# Nanobody mutations against a Pseudomonadaceae DUF4224 domain-containing protein

Target, a DUF4224 domain-containing protein from Pseudomonadaceae: MMLLTPEEVADLTGYRKHSAQIRWLDAQQIPYLVGGDGRAKVLRAPLIERLGGSYAQLSTEQEPQLRLDRVQPSKR

Starting nanobody, numbered sequentially along the chain: EVQLVESGGGVVQPGGSLRLSCVASRIPVSKLIVAWYRQTPGNQRDWLATIAGRGFKLYADSVKGRFTVSRDNAKNTVYLQMNSLRPEDTALYYCRDVDRDYWGQGTLVTVSS

In silico complex, binder last:
Amino acid sequence: MMLLTPEEVADLTGYRKHSAQIRWLDAQQIPYLVGGDGRAKVLRAPLIERLGGSYAQLSTEQEPQLRLDRVQPSKR
Amino acid sequence: EVQLVESGGGVVQPGGSLRLSCVASRIPVSKLIVAWYRQTPGNQRDWLATIAGRGFKLYADSVKGRFTVSRDNAKNTVYLQMNSLRPEDTALYYCRDVDRDYWGQGTLVTVSS
């Protein structure tokens, strides 16, 4: 399972403070986990689907079980 | 009631470049999740790129390195810069507000010699 880098989380949220990042992710209804260090860990696959993309279209090096037949371009 | 209008499509030679625009109204583009798609006749729409948040960007592998999504908040516009165009890039291109599931009308890109 691949997570966003800290720089990617900063680019996504626009904040460098972890608590501000978490508040922003909550407000945008973006899934994340809180690590033992108190930092938001944003899962790449759910984020991609949330953002209108397809995880299967990102890399042949990604997990094969997230194949195109299981990923819909838009759920809503 | 967001509205999105695509423009910038046209005819271009292989290897050429083209920049598409997606102008939003009623809602600042900085608050939108904007994605680009393209569609050829008889096929489903293919996702190309998304811009969200403070400039977070995603690209489908098929266009990574050739296409760049960007945003100008002052003009309330999202751009898709397309470089090294190929005949297989010929399609109708759409921008979409992902959260509201609102689509623009599309702009046609034809890559042909």

All structures and binding outcomes here are computed predictions, and none comes from an experiment.

## T50→M + R54→V

The first variant combines T50→M + R54→V in CDR2, and predicted affinity decreases relative to the starting design, which serves as the baseline. In the baseline, T50 rests against target L51 and hydrogen-bonds to its backbone, while R54 makes a backbone hydrogen bond with target D11 and lies against target G14. The variant cannot be placed on the target with confidence.

Methionine lacks the threonine hydroxyl, and valine replaces a long, flexible side chain with a short, branched one. Either mutation could be responsible, and neither is kept.

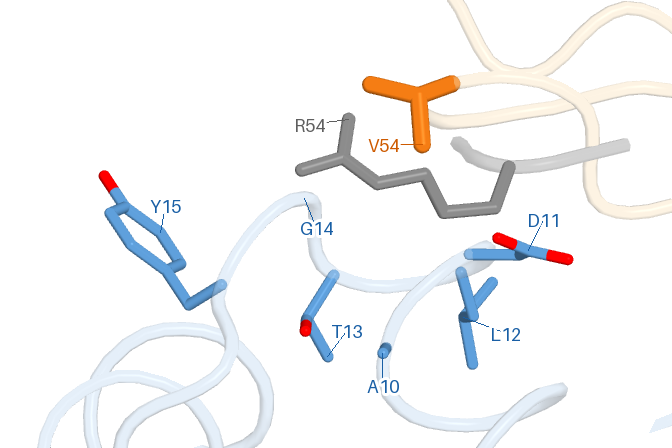
Position 54 in the R54→V mutation, with the old side chain in gray, the new one in orange and target residues A10 to Y15 in blue. Throughout, dashed lines are the polar contacts of just the one model drawn; the text follows the consensus of the predictions, so the two can differ.

## G55→N

With G55→N in CDR2, computed binding goes up. G55 only grazes target D11, whereas N55 forms a backbone-to-backbone hydrogen bond with it. Because this bond uses main-chain atoms, the benefit may come from the shape of the loop: asparagine is less flexible than glycine but still suits tight turns. This variant becomes the baseline.

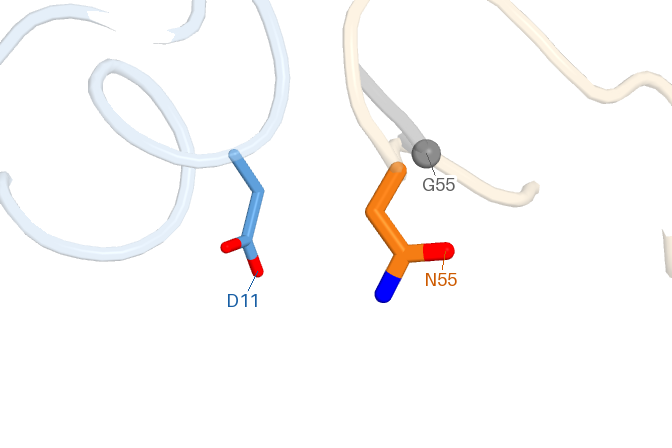
The G55→N mutation beside target D11.

## I33→W

The CDR1 variant I33→W is expected to be a much weaker binder. I33 makes a hydrophobic contact with target L51, and with tryptophan in its place no reliable binding arrangement emerges. The large indole ring may be hard to accommodate in this version of the nanobody, although there are no modelled contacts to confirm that. The baseline keeps I33.

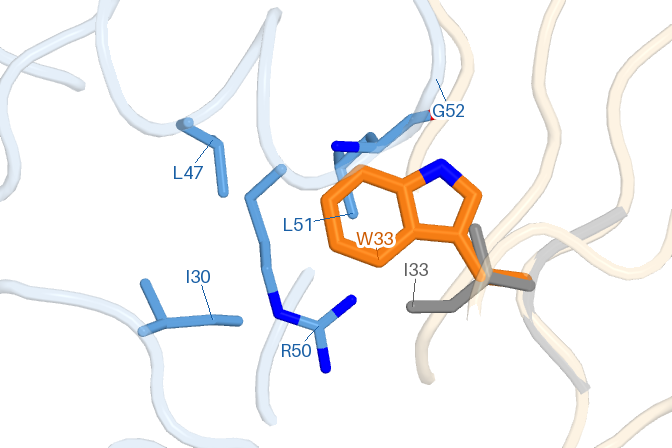
The I33→W variant overlaid on the earlier design's pose, near target I30, L47, R50, L51 and G52.

## T50→F

Predicted affinity decreases sharply with T50→F in CDR2. The baseline threonine both touches target L51 and hydrogen-bonds to its backbone, while the phenylalanine variant has no dependable position on the target.

Phenylalanine is much larger and cannot donate a side-chain hydrogen bond. Together with the earlier variant containing M50, this suggests that the site prefers a small side chain with a hydroxyl, even though it faces a leucine. T50 stays.

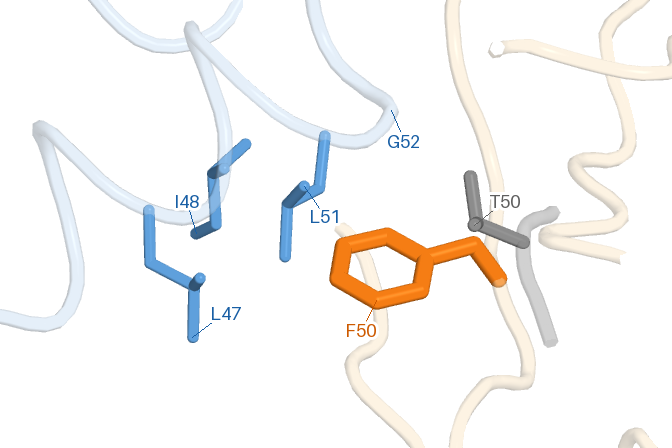
The T50→F mutation with target L47, I48, L51 and G52.

## F56→T

F56→T, also in CDR2, makes computed binding go down steeply. The F56 ring sits among target L4, E8, L12, L47 and L51, a mostly hydrophobic patch that brings together distant parts of the target sequence. With threonine, the model of the complex becomes uncertain. A small, polar side chain probably cannot cover these leucines, which points to F56 as an anchor of the interface. The mutation is dropped.

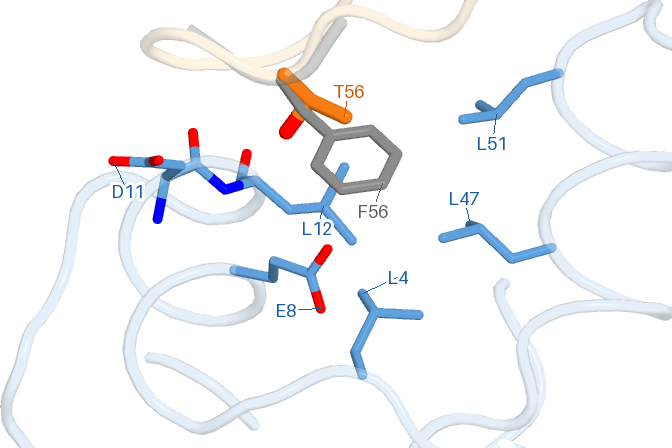
The F56→T variant superimposed on the earlier design's pose, with target L4, E8, D11, L12, L47 and L51.

## R54→Y

The variant carrying R54→Y in CDR2 is expected to be a stronger binder. In the current baseline, R54 forms backbone hydrogen bonds with target D11 and L12 and lies against target G14. Y54 preserves these contacts and also presses against D11. Nearby, F56 gains a backbone hydrogen bond with target D11, while framework residue A60 loses contact with target Q57.

The arginine makes no salt bridge here, so its charge may contribute little. A flat ring plausibly fits well over the exposed backbone around target G14 and helps seat the loop. Y54 is carried forward.

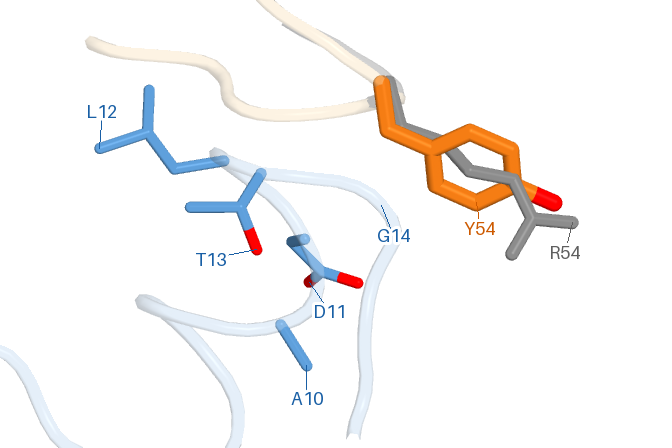
The R54→Y mutation next to target A10, D11, L12, T13 and G14.

## N55→L

With N55→L in CDR2, predicted affinity decreases substantially. L55 keeps the backbone hydrogen bond that N55 makes with target D11 and adds a packing contact with that residue. However, the neighboring F56 loses its own backbone bond to D11.

Leucine offers no polar partner to an aspartate and may also shift the loop, so the extra contact appears to be a poor exchange. The baseline retains N55.

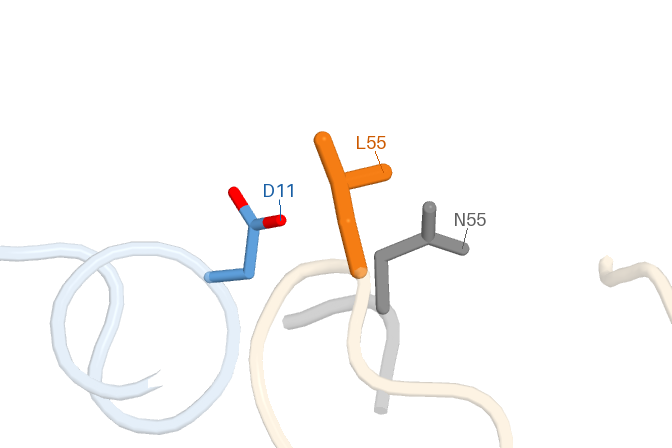
The N55→L mutation alongside target D11.

## L58→I + D99→K

Computed binding goes up when L58→I + D99→K are introduced together, in CDR2 and CDR3 respectively. Binder L58 touches target I48 and L51, whereas I58 touches only I48. D99 forms a salt bridge with target R50, whereas K99 has no persistent partner. Framework A60 regains its contact with target Q57.

These mostly lost contacts do not explain the gain, and neither mutation can be credited on its own. The result does suggest that the salt bridge to target R50 is dispensable. Both mutations enter the baseline.

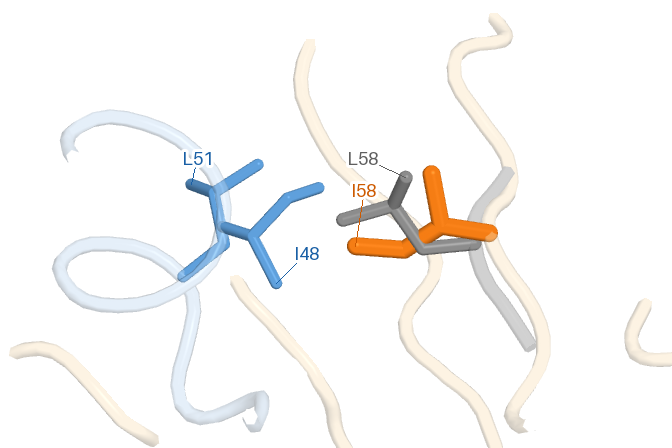
The L58→I mutation with target I48 and L51.

## Y54→F

Y54→F in CDR2 leaves predicted affinity essentially unchanged. Like Y54, F54 forms backbone hydrogen bonds with target D11 and L12 and lies against target G14. The two side chains differ only by a hydroxyl, so the ring appears to be the useful part of the tyrosine. With no clear gain, the baseline keeps Y54.

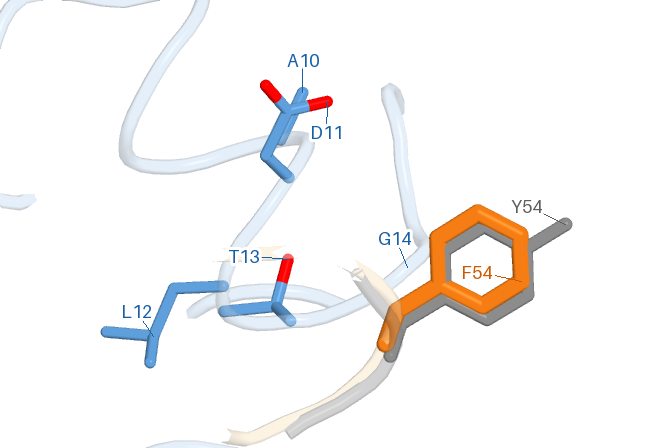
The Y54→F mutation near target residues A10 to G14.

## Y59→I

Computed binding holds about steady with Y59→I in CDR2. Both the tyrosine and the isoleucine only brush target L58, which is consistent with a tolerant position at the edge of the interface. The contact between binder A60 and target Q57 disappears without an evident cost. The mutation is not adopted.

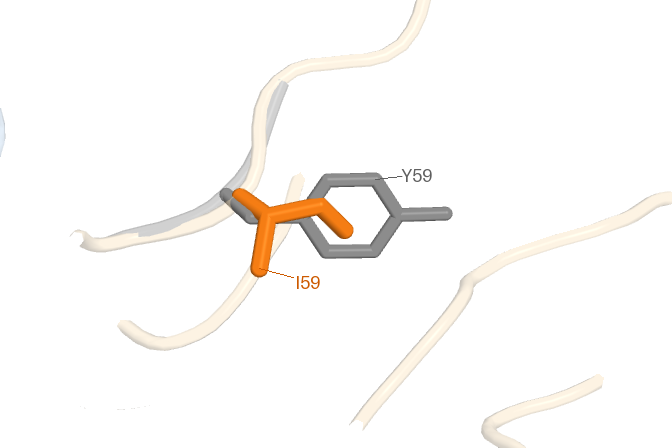
The Y59→I mutation, with no target residue close enough to be drawn.

## Y54→T

For Y54→T in CDR2, computed binding goes down markedly. T54 retains the backbone hydrogen bonds with target D11 and L12 and the contact with target G14, and it adds a hydrogen bond to the G14 backbone. Binder N55 now packs against target D11, and K99 hydrogen-bonds to target Q28. The one loss is the backbone bond between F56 and target D11.

That bond also disappears with N55→L, so it may mark a well-seated loop. Threonine, like the valine tried earlier, is short and branched next to the backbone, and it may neither cover the surface nor shape the loop as a ring does. Y54 remains.

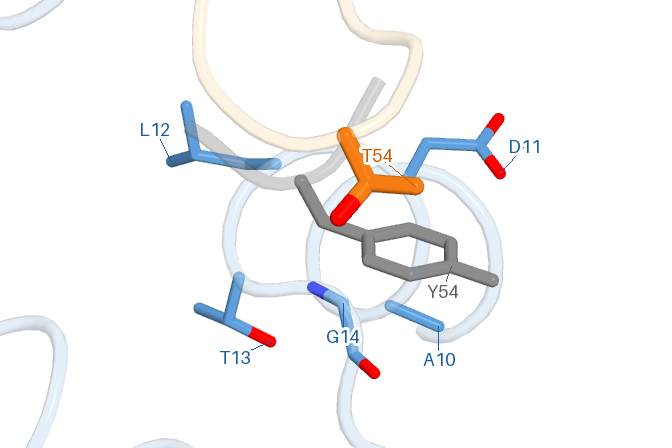
The Y54→T mutation beside target A10, D11, L12, T13 and G14.

## I33→K

I33→K in CDR1 gives a variant that is expected to be a weaker binder. K33 still touches target L51, as I33 does, so the contacts alone do not account for the decline. A likely cost is placing a charged, flexible side chain against a hydrophobic residue without gaining a polar partner. The baseline is unchanged.

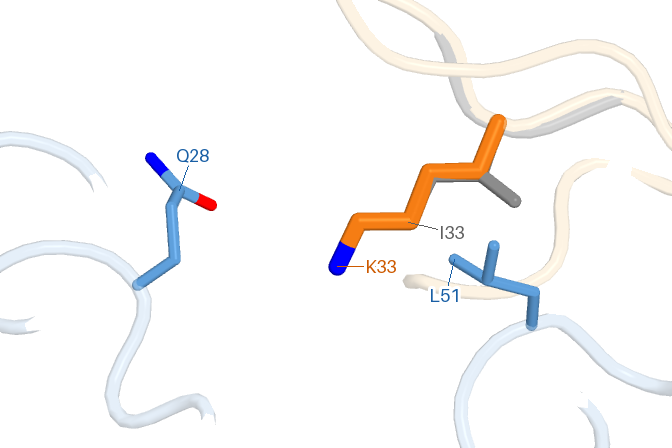
The I33→K mutation near target Q28 and L51, with the old binder overlaid on the new pose.

## I33→W + N55→R

Predicted affinity increases with I33→W + N55→R, in CDR1 and CDR2. Where I33 reaches only target L51, W33 spreads across target Q28, I30 and L51. R55 keeps the backbone hydrogen bond that N55 makes with target D11, packs against that residue and forms a salt bridge with it. Binder K99 also gains a hydrogen bond to target Q28.

The same tryptophan sharply lowers computed binding when introduced alone into an earlier baseline. Since then, positions 54, 55, 58 and 99 have changed, so its effect seems to depend on the surrounding sequence. Broader packing and charge pairing are both plausible contributors, but this variant does not separate them. Both mutations are carried forward.

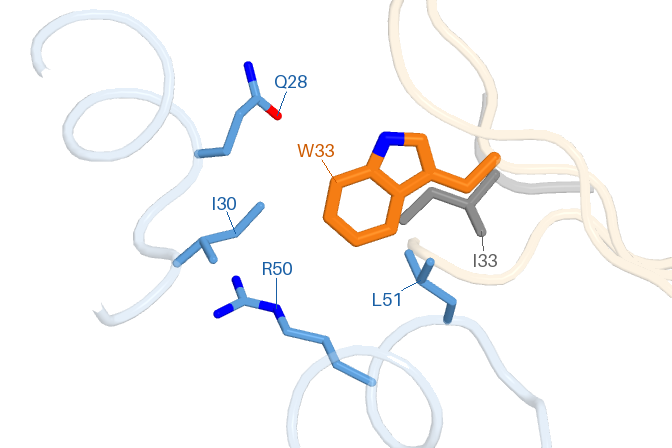
The I33→W mutation with target Q28, I30, R50 and L51.

## W33→Y + F56→K

The variant with W33→Y + F56→K, in CDR1 and CDR2, is expected to be a far weaker binder. In the baseline, W33 covers target Q28, I30 and L51, while F56 fills the patch formed by target L4, E8, L12, L47 and L51 and makes a backbone bond with target D11. The variant yields no trustworthy model of the complex.

Placing a lysine charge among these leucines is the likelier cause, given that F56→T alone is also very damaging. The smaller ring at position 33 may contribute as well. Neither mutation is kept.

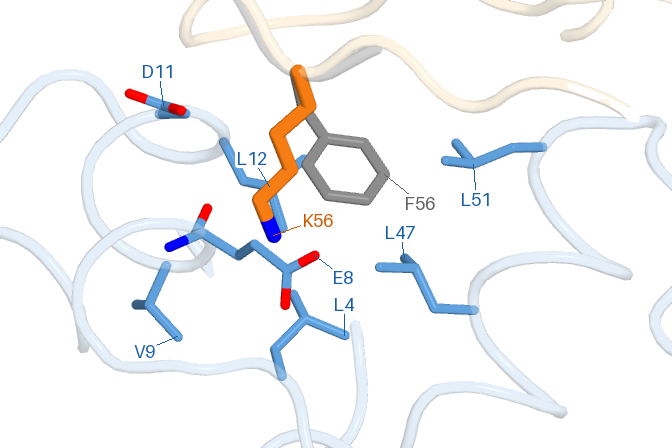
The F56→K mutation overlaid on the earlier design's pose, among target L4, E8, V9, D11, L12, L47 and L51.

## V98→E

With V98→E in CDR3, predicted affinity decreases. V98 sits against target L51 and G52, whereas E98 touches only L51, and binder A60 loses its contact with target Q57. The glutamate forms no salt bridge with the nearby target R50, so it probably brings an uncompensated charge to a spot suited to a compact hydrophobic residue. V98 stays.

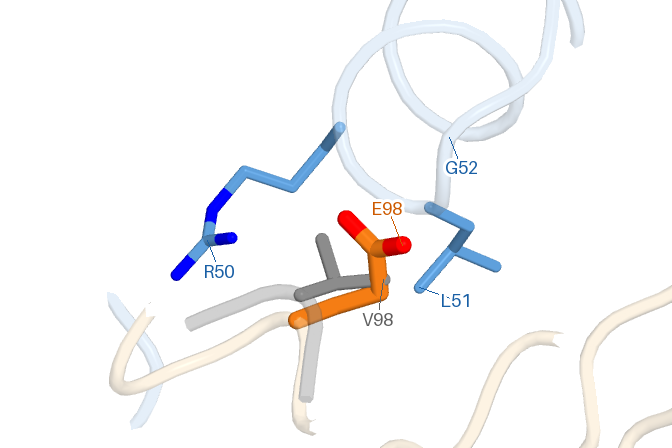
The V98→E mutation next to target R50, L51 and G52.

## R55→Q

R55→Q in CDR2 has little effect on computed binding, although the nanobody shifts on the target. Q55 retains the backbone hydrogen bond and packing with target D11, and it replaces the arginine's salt bridge with a neutral hydrogen bond. A polar side chain therefore seems sufficient here, with or without a positive charge, though the shift makes the comparison less direct. The baseline keeps R55.

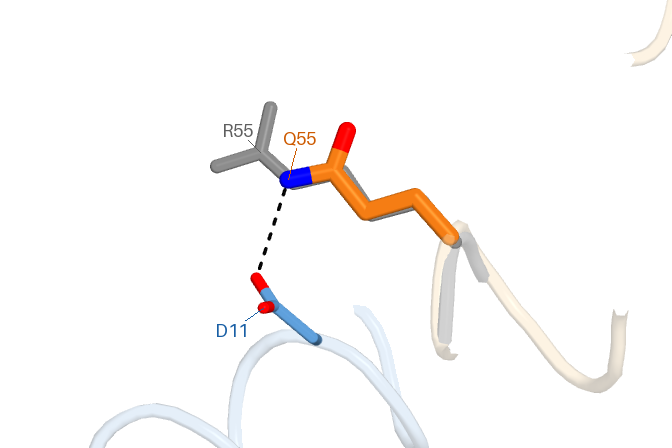
The R55→Q mutation beside target D11, with the old binder superimposed on the new pose.

## Final design

The best design carries I33→W + R54→Y + G55→R + L58→I + D99→K relative to the start. It is expected to be a much stronger binder than the starting nanobody, and its interface is modelled with confidence.

Final sequence: EVQLVESGGGVVQPGGSLRLSCVASRIPVSKLWVAWYRQTPGNQRDWLATIAGYRFKIYADSVKGRFTVSRDNAKNTVYLQMNSLRPEDTALYYCRDVKRDYWGQGTLVTVSS

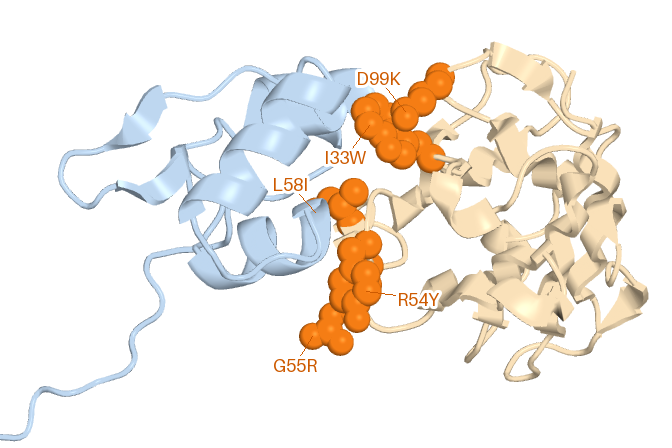
The whole final complex, with the target in pale blue, the binder in pale orange and the side chains that differ from the start as orange spheres.

## What the predictions favor against this target

The predictions favor hydrophobic coverage of target L51 and the leucines around it. Binder F56 appears to be the anchor, with its ring against target L4, L12, L47 and L51. Small, hydroxyl-bearing T50 and compact, nonpolar V98 meet L51 as well. Position 33 does best with a hydrophobic side chain, and tryptophan extends the contact to target Q28 and I30, but is favored only alongside the other final mutations.

Along target D11 to G14, the predictions favor backbone hydrogen bonds from binder positions 54 to 56, with an aromatic ring at 54 and a polar side chain such as arginine or glutamine at 55. Framework residues Y37, W47, A60 and D61 contact the target between G52 and S59, but no variant tests them. I58 and K99 are favored as a pair, and position 59 accepts either tyrosine or isoleucine.

The substitutions to avoid, on these predictions, are small polar or charged residues at 56, bulky nonpolar ones at 50, short branched ones at 54, leucine at 55, and charges facing target L51 from 33 or 98. Added contacts alone do not ensure higher predicted affinity, particularly when the backbone bond between F56 and target D11 is lost.